The binder covered a patch of Arabidopsis thaliana PLASTID MOVEMENT IMPAIRED 1 (PMI1) made of a β-strand, a little of a second strand and a nearby loop. The main strand offered backbone hydrogen bonds and ran from glutamates through hydrophobic residues to a lysine, while the loop presented valine, glutamine and methionine side chains.

Target sequence: LVRIGMQKLSCLLSVEVVAAQNLPASMNGLRLGVCVRKKETKDGAVQTMPCRVSQGSADFEETLFIKCHVYYSPANGKGSPAKFEARPFLFYLFAVDAKELEFGRHVVDLSELIQESVEKMNYEGARVRQWDMNWGLSGKAKGGELALKLGFQI

Starting nanobody (VHH) sequence: EVQLVESGGGLVQPGGSLRLSCAASGFTISSNYWIGWVRRAPGKGEELVAQISGSGTHTSYANSVSGRFTISADISKNTAYLQMNSLRVEDTAVYYCARSSGSEWSFDYWGQGTLVTVSS

Computed backbone of the complex, before any changes:
Amino acid sequence: LVRIGMQKLSCLLSVEVVAAQNLPASMNGLRLGVCVRKKETKDGAVQTMPCRVSQGSADFEETLFIKCHVYYSPANGKGSPAKFEARPFLFYLFAVDAKELEFGRHVVDLSELIQESVEKMNYEGARVRQWDMNWGLSGKAKGGELALKLGFQI
Amino acid sequence: EVQLVESGGGLVQPGGSLRLSCAASGFTISSNYWIGWVRRAPGKGEELVAQISGSGTHTSYANSVSGRFTISADISKNTAYLQMNSLRVEDTAVYYCARSSGSEWSFDYWGQGTLVTVSS
Repeated sequence: LVRIGMQKLSCLLSVEVVAAQNLPASMNGLRLGVCVRKKETKDGAVQTMPCRVSQGSADFEETLFIKCHVYYSPANGKGSPAKFEARPFLFYLFAVDAKELEFGRHVVDLSELIQESVEKMNYEGARVRQWDMNWGLSGKAKGGELALKLGFQI
Repeated sequence: EVQLVESGGGLVQPGGSLRLSCAASGFTISSNYWIGWVRRAPGKGEELVAQISGSGTHTSYANSVSGRFTISADISKNTAYLQMNSLRVEDTAVYYCARSSGSEWSFDYWGQGTLVTVSS
């Protein structure tokens, strides 16, 4: 695709994977990982080291960094704000030794995070570049949650 | 024929810095391989400290070292590095360079390790 008139923003997406928590007892002993990748291409996938579930929790305590680009149309003097092209990332928990198990998928569009950060700075003067996420899990992990902290750097 | 050779370990005071090197031979650091630094402290299991994709575009760090350690790769020298700043006594360990071939945590080749001792 050609991006005529757009500029490229180099970004570093940070994903602090804190823990998968409140997991059913049937999951104790499983080795879990968290994968983050571009939704569209599977390119640039990154995942945590395996973490074994003990007492309903897998405490990853690992931060992933992903270099990426976001294209945007800059703001101009005619009242048009900066507009960022979608950059969706897919996040999911998986079992290392039982890849057939699914625990739900979550999508975060980095362009929406950047847009929120820009808007809060422009209108409120607040710097917002970190988001705490606590996502409900599904499948065998139903009732559990995945705790993450997302951020970006330019 | 695949080899990973670590260097740069030593004795350093808390708050100090060291740079570890991992020279690879028998393969090219590329997007097909990840290079990781794994450490083993006395009486403890192995801990992934940092990893980098062969392209250099993706990294991960244990939270215990995030913000203090930086992994990098120089493709032209076929070498990965771990810059360790603000070192603490609990960073004392043998540090191993390892290669992961694929999306699973199957480190198939390991170096012999280099000892880092952080002590006042």

Every structure and every verdict on binding here was predicted by computation rather than measured. Residues are numbered sequentially along each chain, not by an antibody scheme.

In the starting design, binder residues T57, T59, Y61 and N63 paired backbone to backbone with target K67, F65, T63 and E61, respectively. Binder S60 and N63 added side-chain hydrogen bonds around the strand's acidic end. At the loop, binder W34 rested on target V46, and binder L48, W105 and F107 gathered around target M49. Each mutant was built from and compared with the current lead, initially this design.

The mutant T57W+W105Y changed CDR2 residue T57, whose backbone bonded to target K67, and CDR3 residue W105, which lay against target Q47 through P50, F94 and V96. Predicted affinity decreased, and both mutations were dropped. The model could not place this binder reliably, and the effects of the two mutations could not be separated.

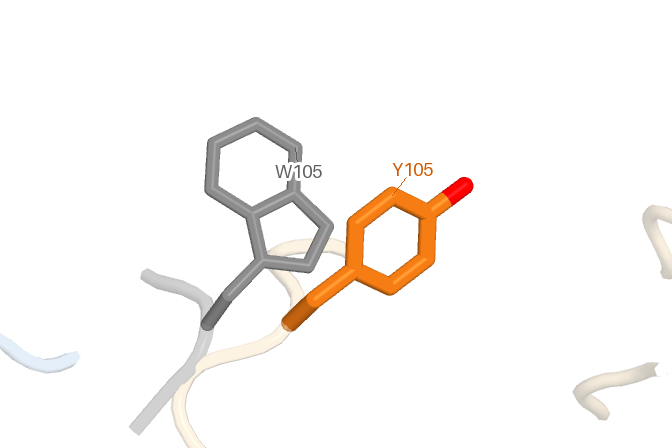
W105Y is shown with the old binder laid onto the new pose, the old side chain gray and the new one orange; target residues, blue in close-ups, are too distant to be drawn here. Each close-up shows one of several predicted models, with close polar atoms joined by dashes; the text goes by what most predictions agree on, which may be fewer bonds.

Q51R+G102P altered Q51 in CDR2, which hydrogen-bonded to the backbone of target Q47, and G102 in CDR3, which had no lasting contact. The pair was predicted to boost binding, and the mutant became the current lead. R51 kept the hydrogen bond, leaned on target M49 and formed a salt bridge with target E62, while P102 only grazed Q47. Arginine's length and charge probably let it link the loop to the acidic strand, and proline may have stiffened CDR3, but neither mutation was tested alone.

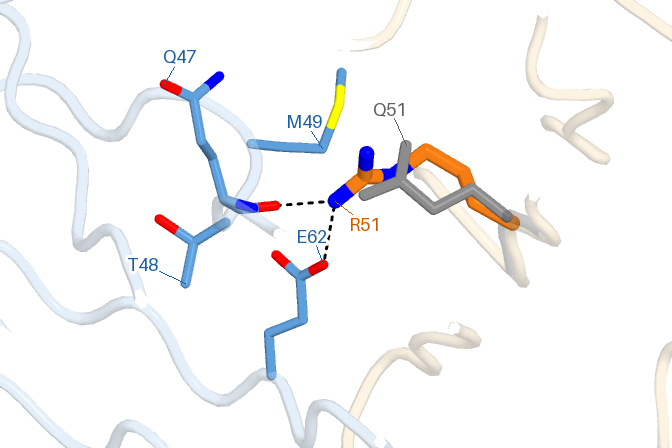
Binder mutation Q51R is shown with target Q47, T48, M49 and E62.

H58L replaced a CDR2 histidine that bonded to the backbone of target G44 and touched G44, V46 and I66. It was predicted to be neutral and was not kept. Leucine retained V46 and I66 but lost G44, and binder W105 left target V96. The histidine's hydrogen bond apparently mattered little.

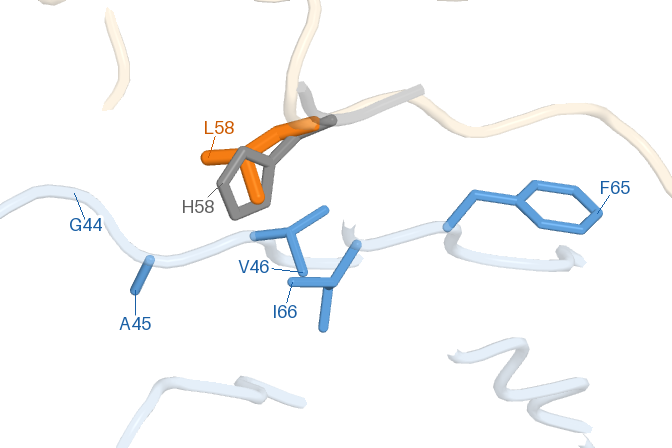
H58L is shown beside target G44, A45, V46, F65 and I66.

R51Q+P102V exchanged the arginine spanning target Q47, M49 and E62, along with the proline brushing Q47. Predicted affinity decreased sharply, so the current lead stood. No dependable pose emerged. Neutral glutamine cannot form a salt bridge with E62, a plausible cause, although the valine may have contributed.

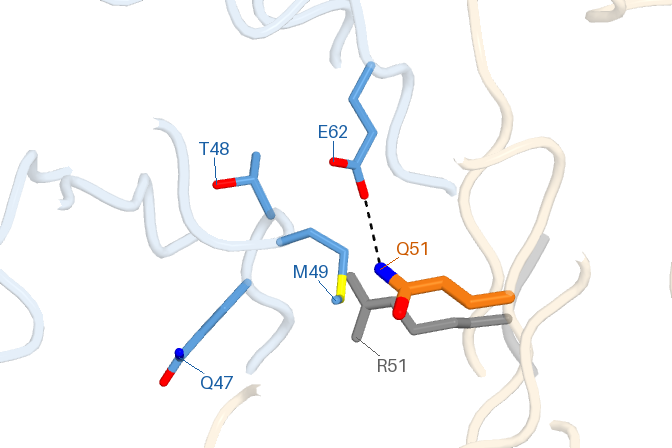
R51Q is shown against target Q47, T48, M49 and E62.

R51W changed only the arginine, with its links to target Q47, M49 and E62. By the model, this mutant was far less likely to bind, and it was discarded. Its placement was too uncertain to read contacts from. Since P102 remained, the result suggested that arginine itself mattered, and that a bulky, uncharged ring could not stand in for it.

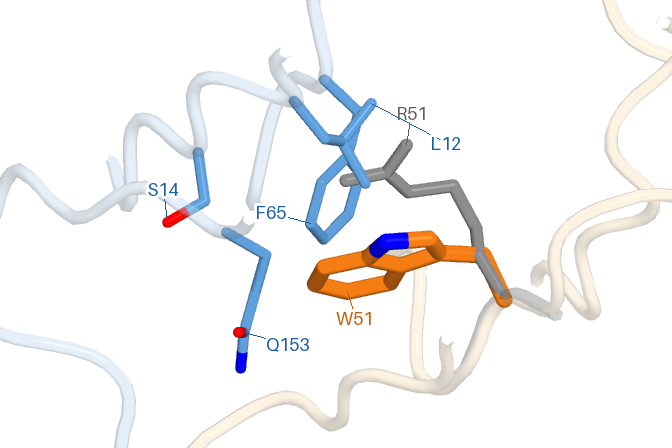
R51W is shown with the old binder laid onto the new pose, near target L12, S14, F65 and Q153.

In R51Q+P102D, glutamine replaced the arginine paired with target E62, and aspartate replaced the proline next to target Q47. The combination was predicted to be strongly deleterious and was set aside. Again the model found no trustworthy arrangement. The loss of R51 was common to this mutant and the previous two, making it the simplest explanation, though a cost from D102 could not be excluded.

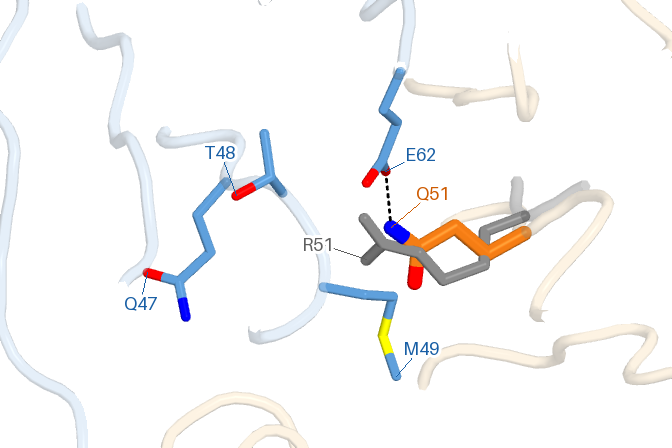
The R51Q mutation of R51Q+P102D is shown with target Q47, T48, M49 and E62.

S100F swapped a CDR3 serine that made no consistent contact with the target. Predicted affinity increased greatly, and this mutant took over as the current lead. F100 settled against target M49. Binder W105 gained contact with target V46 and hydrogen bonds to the backbones of Q47 and T48 while leaving P50 and V96, and binder W34 lost V46. Aromatic rings pair well with methionine's sulfur-containing side chain, so better burial of M49, together with the new W105 bonds, probably explained the gain.

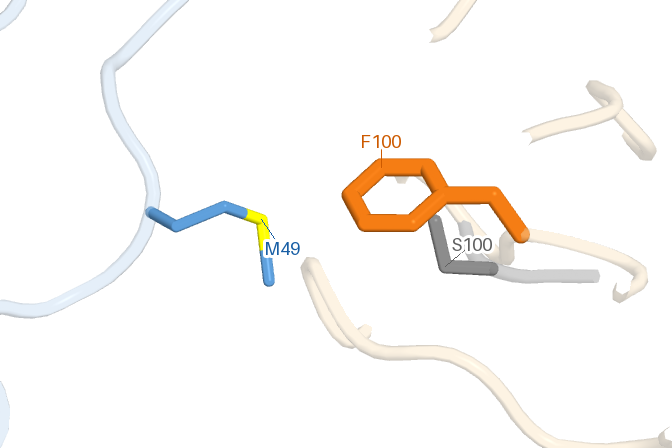
S100F is shown next to target M49.

F107W enlarged another CDR3 ring that rested on target M49. This was predicted to diminish binding, and F107 stayed. Tryptophan still touched M49, as binder R51 now did, but binder W105 lost target V46 and its bond to the Q47 backbone, meeting L32 and G33 instead. The larger ring may have pushed W105 out of a favorable position.

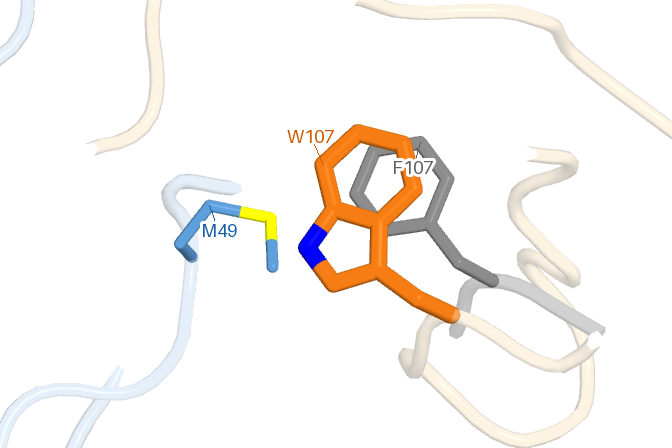
F107W is shown alongside target M49.

H58W put tryptophan in place of the histidine that bonded to target G44 and lay against V46 and I66. A slight decrease in predicted affinity followed, leaving the current lead in place. W58 held V46 and I66 but not G44. Binder R51 gained contact with target M49, binder L48 lost it, and W105 lost its bond to target Q47, hinting that the extra bulk disturbed the fit along the loop.

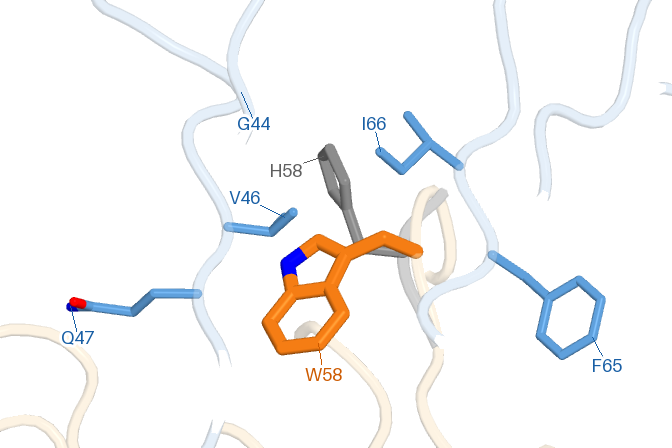
H58W is shown among target G44, V46, Q47, F65 and I66.

H58Y tried tyrosine at the same site, where histidine met target G44, V46 and I66. The mutant was about as likely to bind, by the model, and was not adopted. Tyrosine reproduced those contacts, including the hydrogen bond to G44, so one polar aromatic side chain seemed simply to substitute for another.

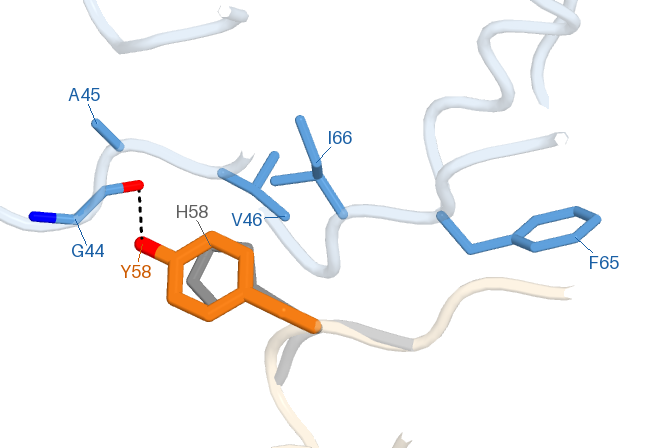
H58Y is shown with target G44, A45, V46, F65 and I66.

H58F substituted phenylalanine for that histidine, still the neighbor of target G44, V46 and I66. The mutation was predicted to be beneficial and joined the current lead. F58 gave up G44 and I66 to lie against V46 and L64, and binder R51 picked up target M49. Of the residues tried here, only phenylalanine reached L64, suggesting that a nonpolar ring of this size best fitted the hydrophobic space between loop and strand.

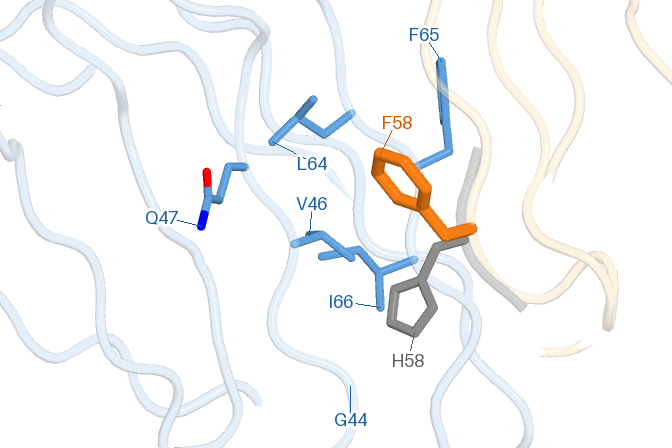
H58F is shown amid target G44, V46, Q47, L64, F65 and I66.

T57E introduced a negative charge where the binder's threonine shared only a backbone hydrogen bond with target K67. Predicted affinity was essentially unchanged, and threonine was retained. Glutamate kept the bond and rested against K67, but no salt bridge appeared, which may be why the opposite charges brought no benefit.

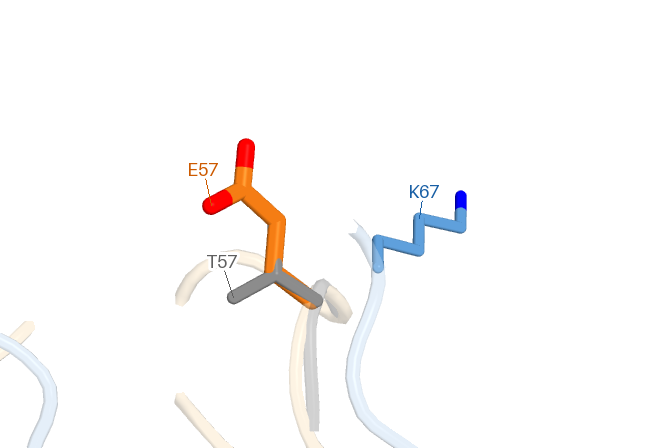
T57E is shown beside target K67.

T57F placed an aromatic ring on the same backbone partner of target K67. The predicted effect was neutral, so the mutation was not carried forward. The backbone bond persisted, and the ring reached target G44 and V46. Those additions perhaps offered little because binder F58 already covered V46.

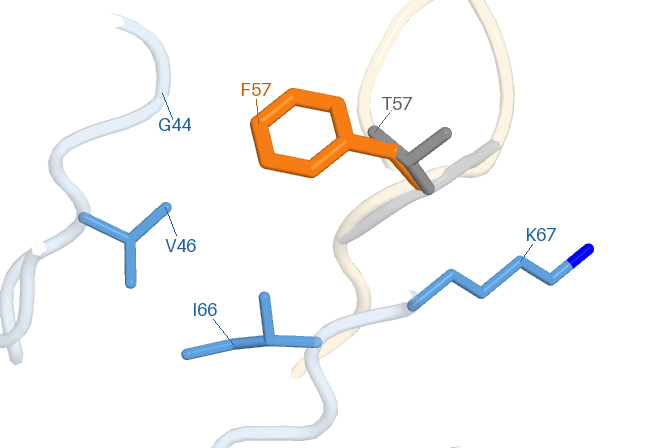
T57F is shown with target G44, V46, I66 and K67.

F107M traded the CDR3 phenylalanine touching target M49 for a flexible side chain. It was predicted neither to boost nor to diminish binding, and the current lead held. M107 made no persistent target contact, implying that this position's contact with M49 was dispensable, possibly because binder F100 also covered it.

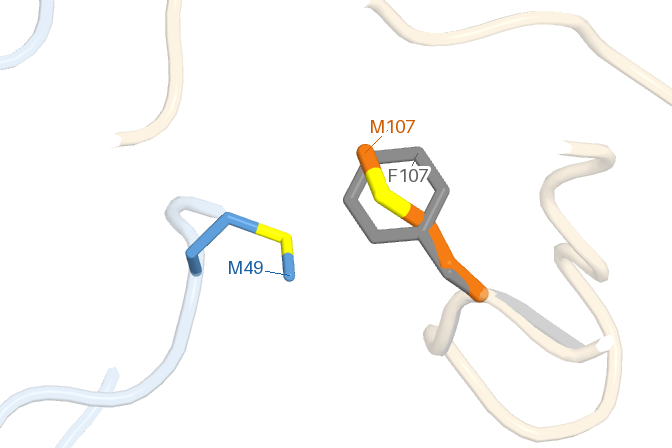
F107M is shown with target M49.

W105Y, now on its own, shrank the CDR3 ring that touched target V46 and Q47 and bonded to the backbones of Q47 and T48. Predicted affinity stayed about level, and W105 was kept. Tyrosine preserved the Q47 interactions and met target M49, which binder L48 released, so a smaller polar aromatic seemed adequate. This did not establish T57W as the cause of the T57W+W105Y result, because the surrounding binder had since changed.

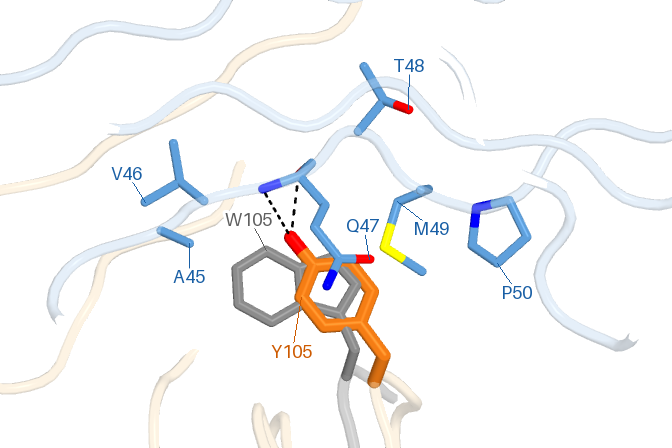
W105Y is shown along target A45, V46, Q47, T48, M49 and P50.

T57D put a short acidic side chain on the residue whose backbone paired with target K67. Predicted affinity increased slightly, and the mutant became the current lead. Aspartate maintained the backbone bond and lay against K67. Its charge may have been better placed near the lysine than glutamate's, but the two made the same contacts, which left the small difference unexplained.

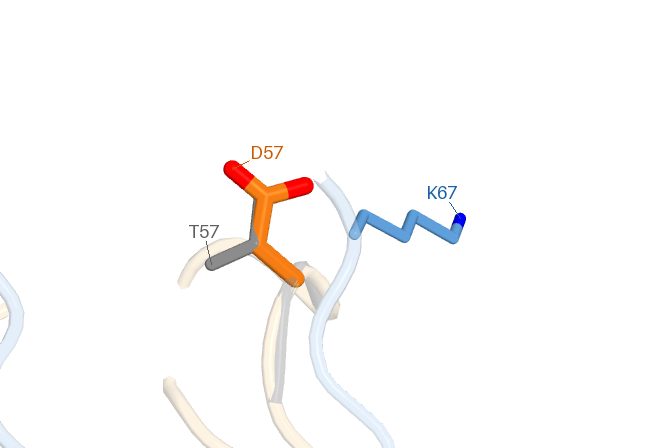
T57D is shown next to target K67.

The best design overall was Q51R+T57D+H58F+S100F+G102P. By the model, it was far more likely to bind than the starting nanobody, and its interface was predicted with confidence.

Final sequence: EVQLVESGGGLVQPGGSLRLSCAASGFTISSNYWIGWVRRAPGKGEELVARISGSGDFTSYANSVSGRFTISADISKNTAYLQMNSLRVEDTAVYYCARFSPSEWSFDYWGQGTLVTVSS

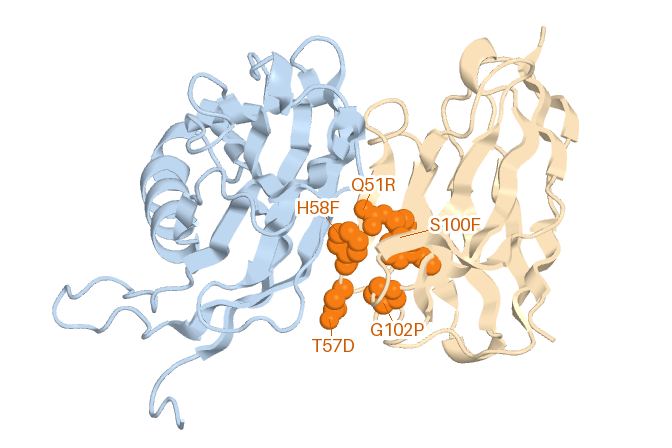
The whole final complex is shown with the target pale blue, the binder pale orange and the side chains that differ from the start as orange spheres.

Taken together, the predictions favored a binder that paired its backbone with the target's E61 to K67 strand through positions 57, 59, 61 and 63, supported by the polar side chains of S60 and N63, which were never varied. They favored arginine at binder position 51 to join target Q47 and E62, phenylalanine at 100 to cover target M49, and phenylalanine at 58 between target V46 and L64. Aspartate held a slight edge at 57, while proline at 102 was carried along without separate evidence. In the improved background, 105 accepted tryptophan or tyrosine, both able to bond to the loop's backbone, and 107 accepted phenylalanine or methionine. The predictions argued most strongly against replacing R51, plainly against tryptophan at 107 and the T57W+W105Y pair, and mildly against tryptophan at 58.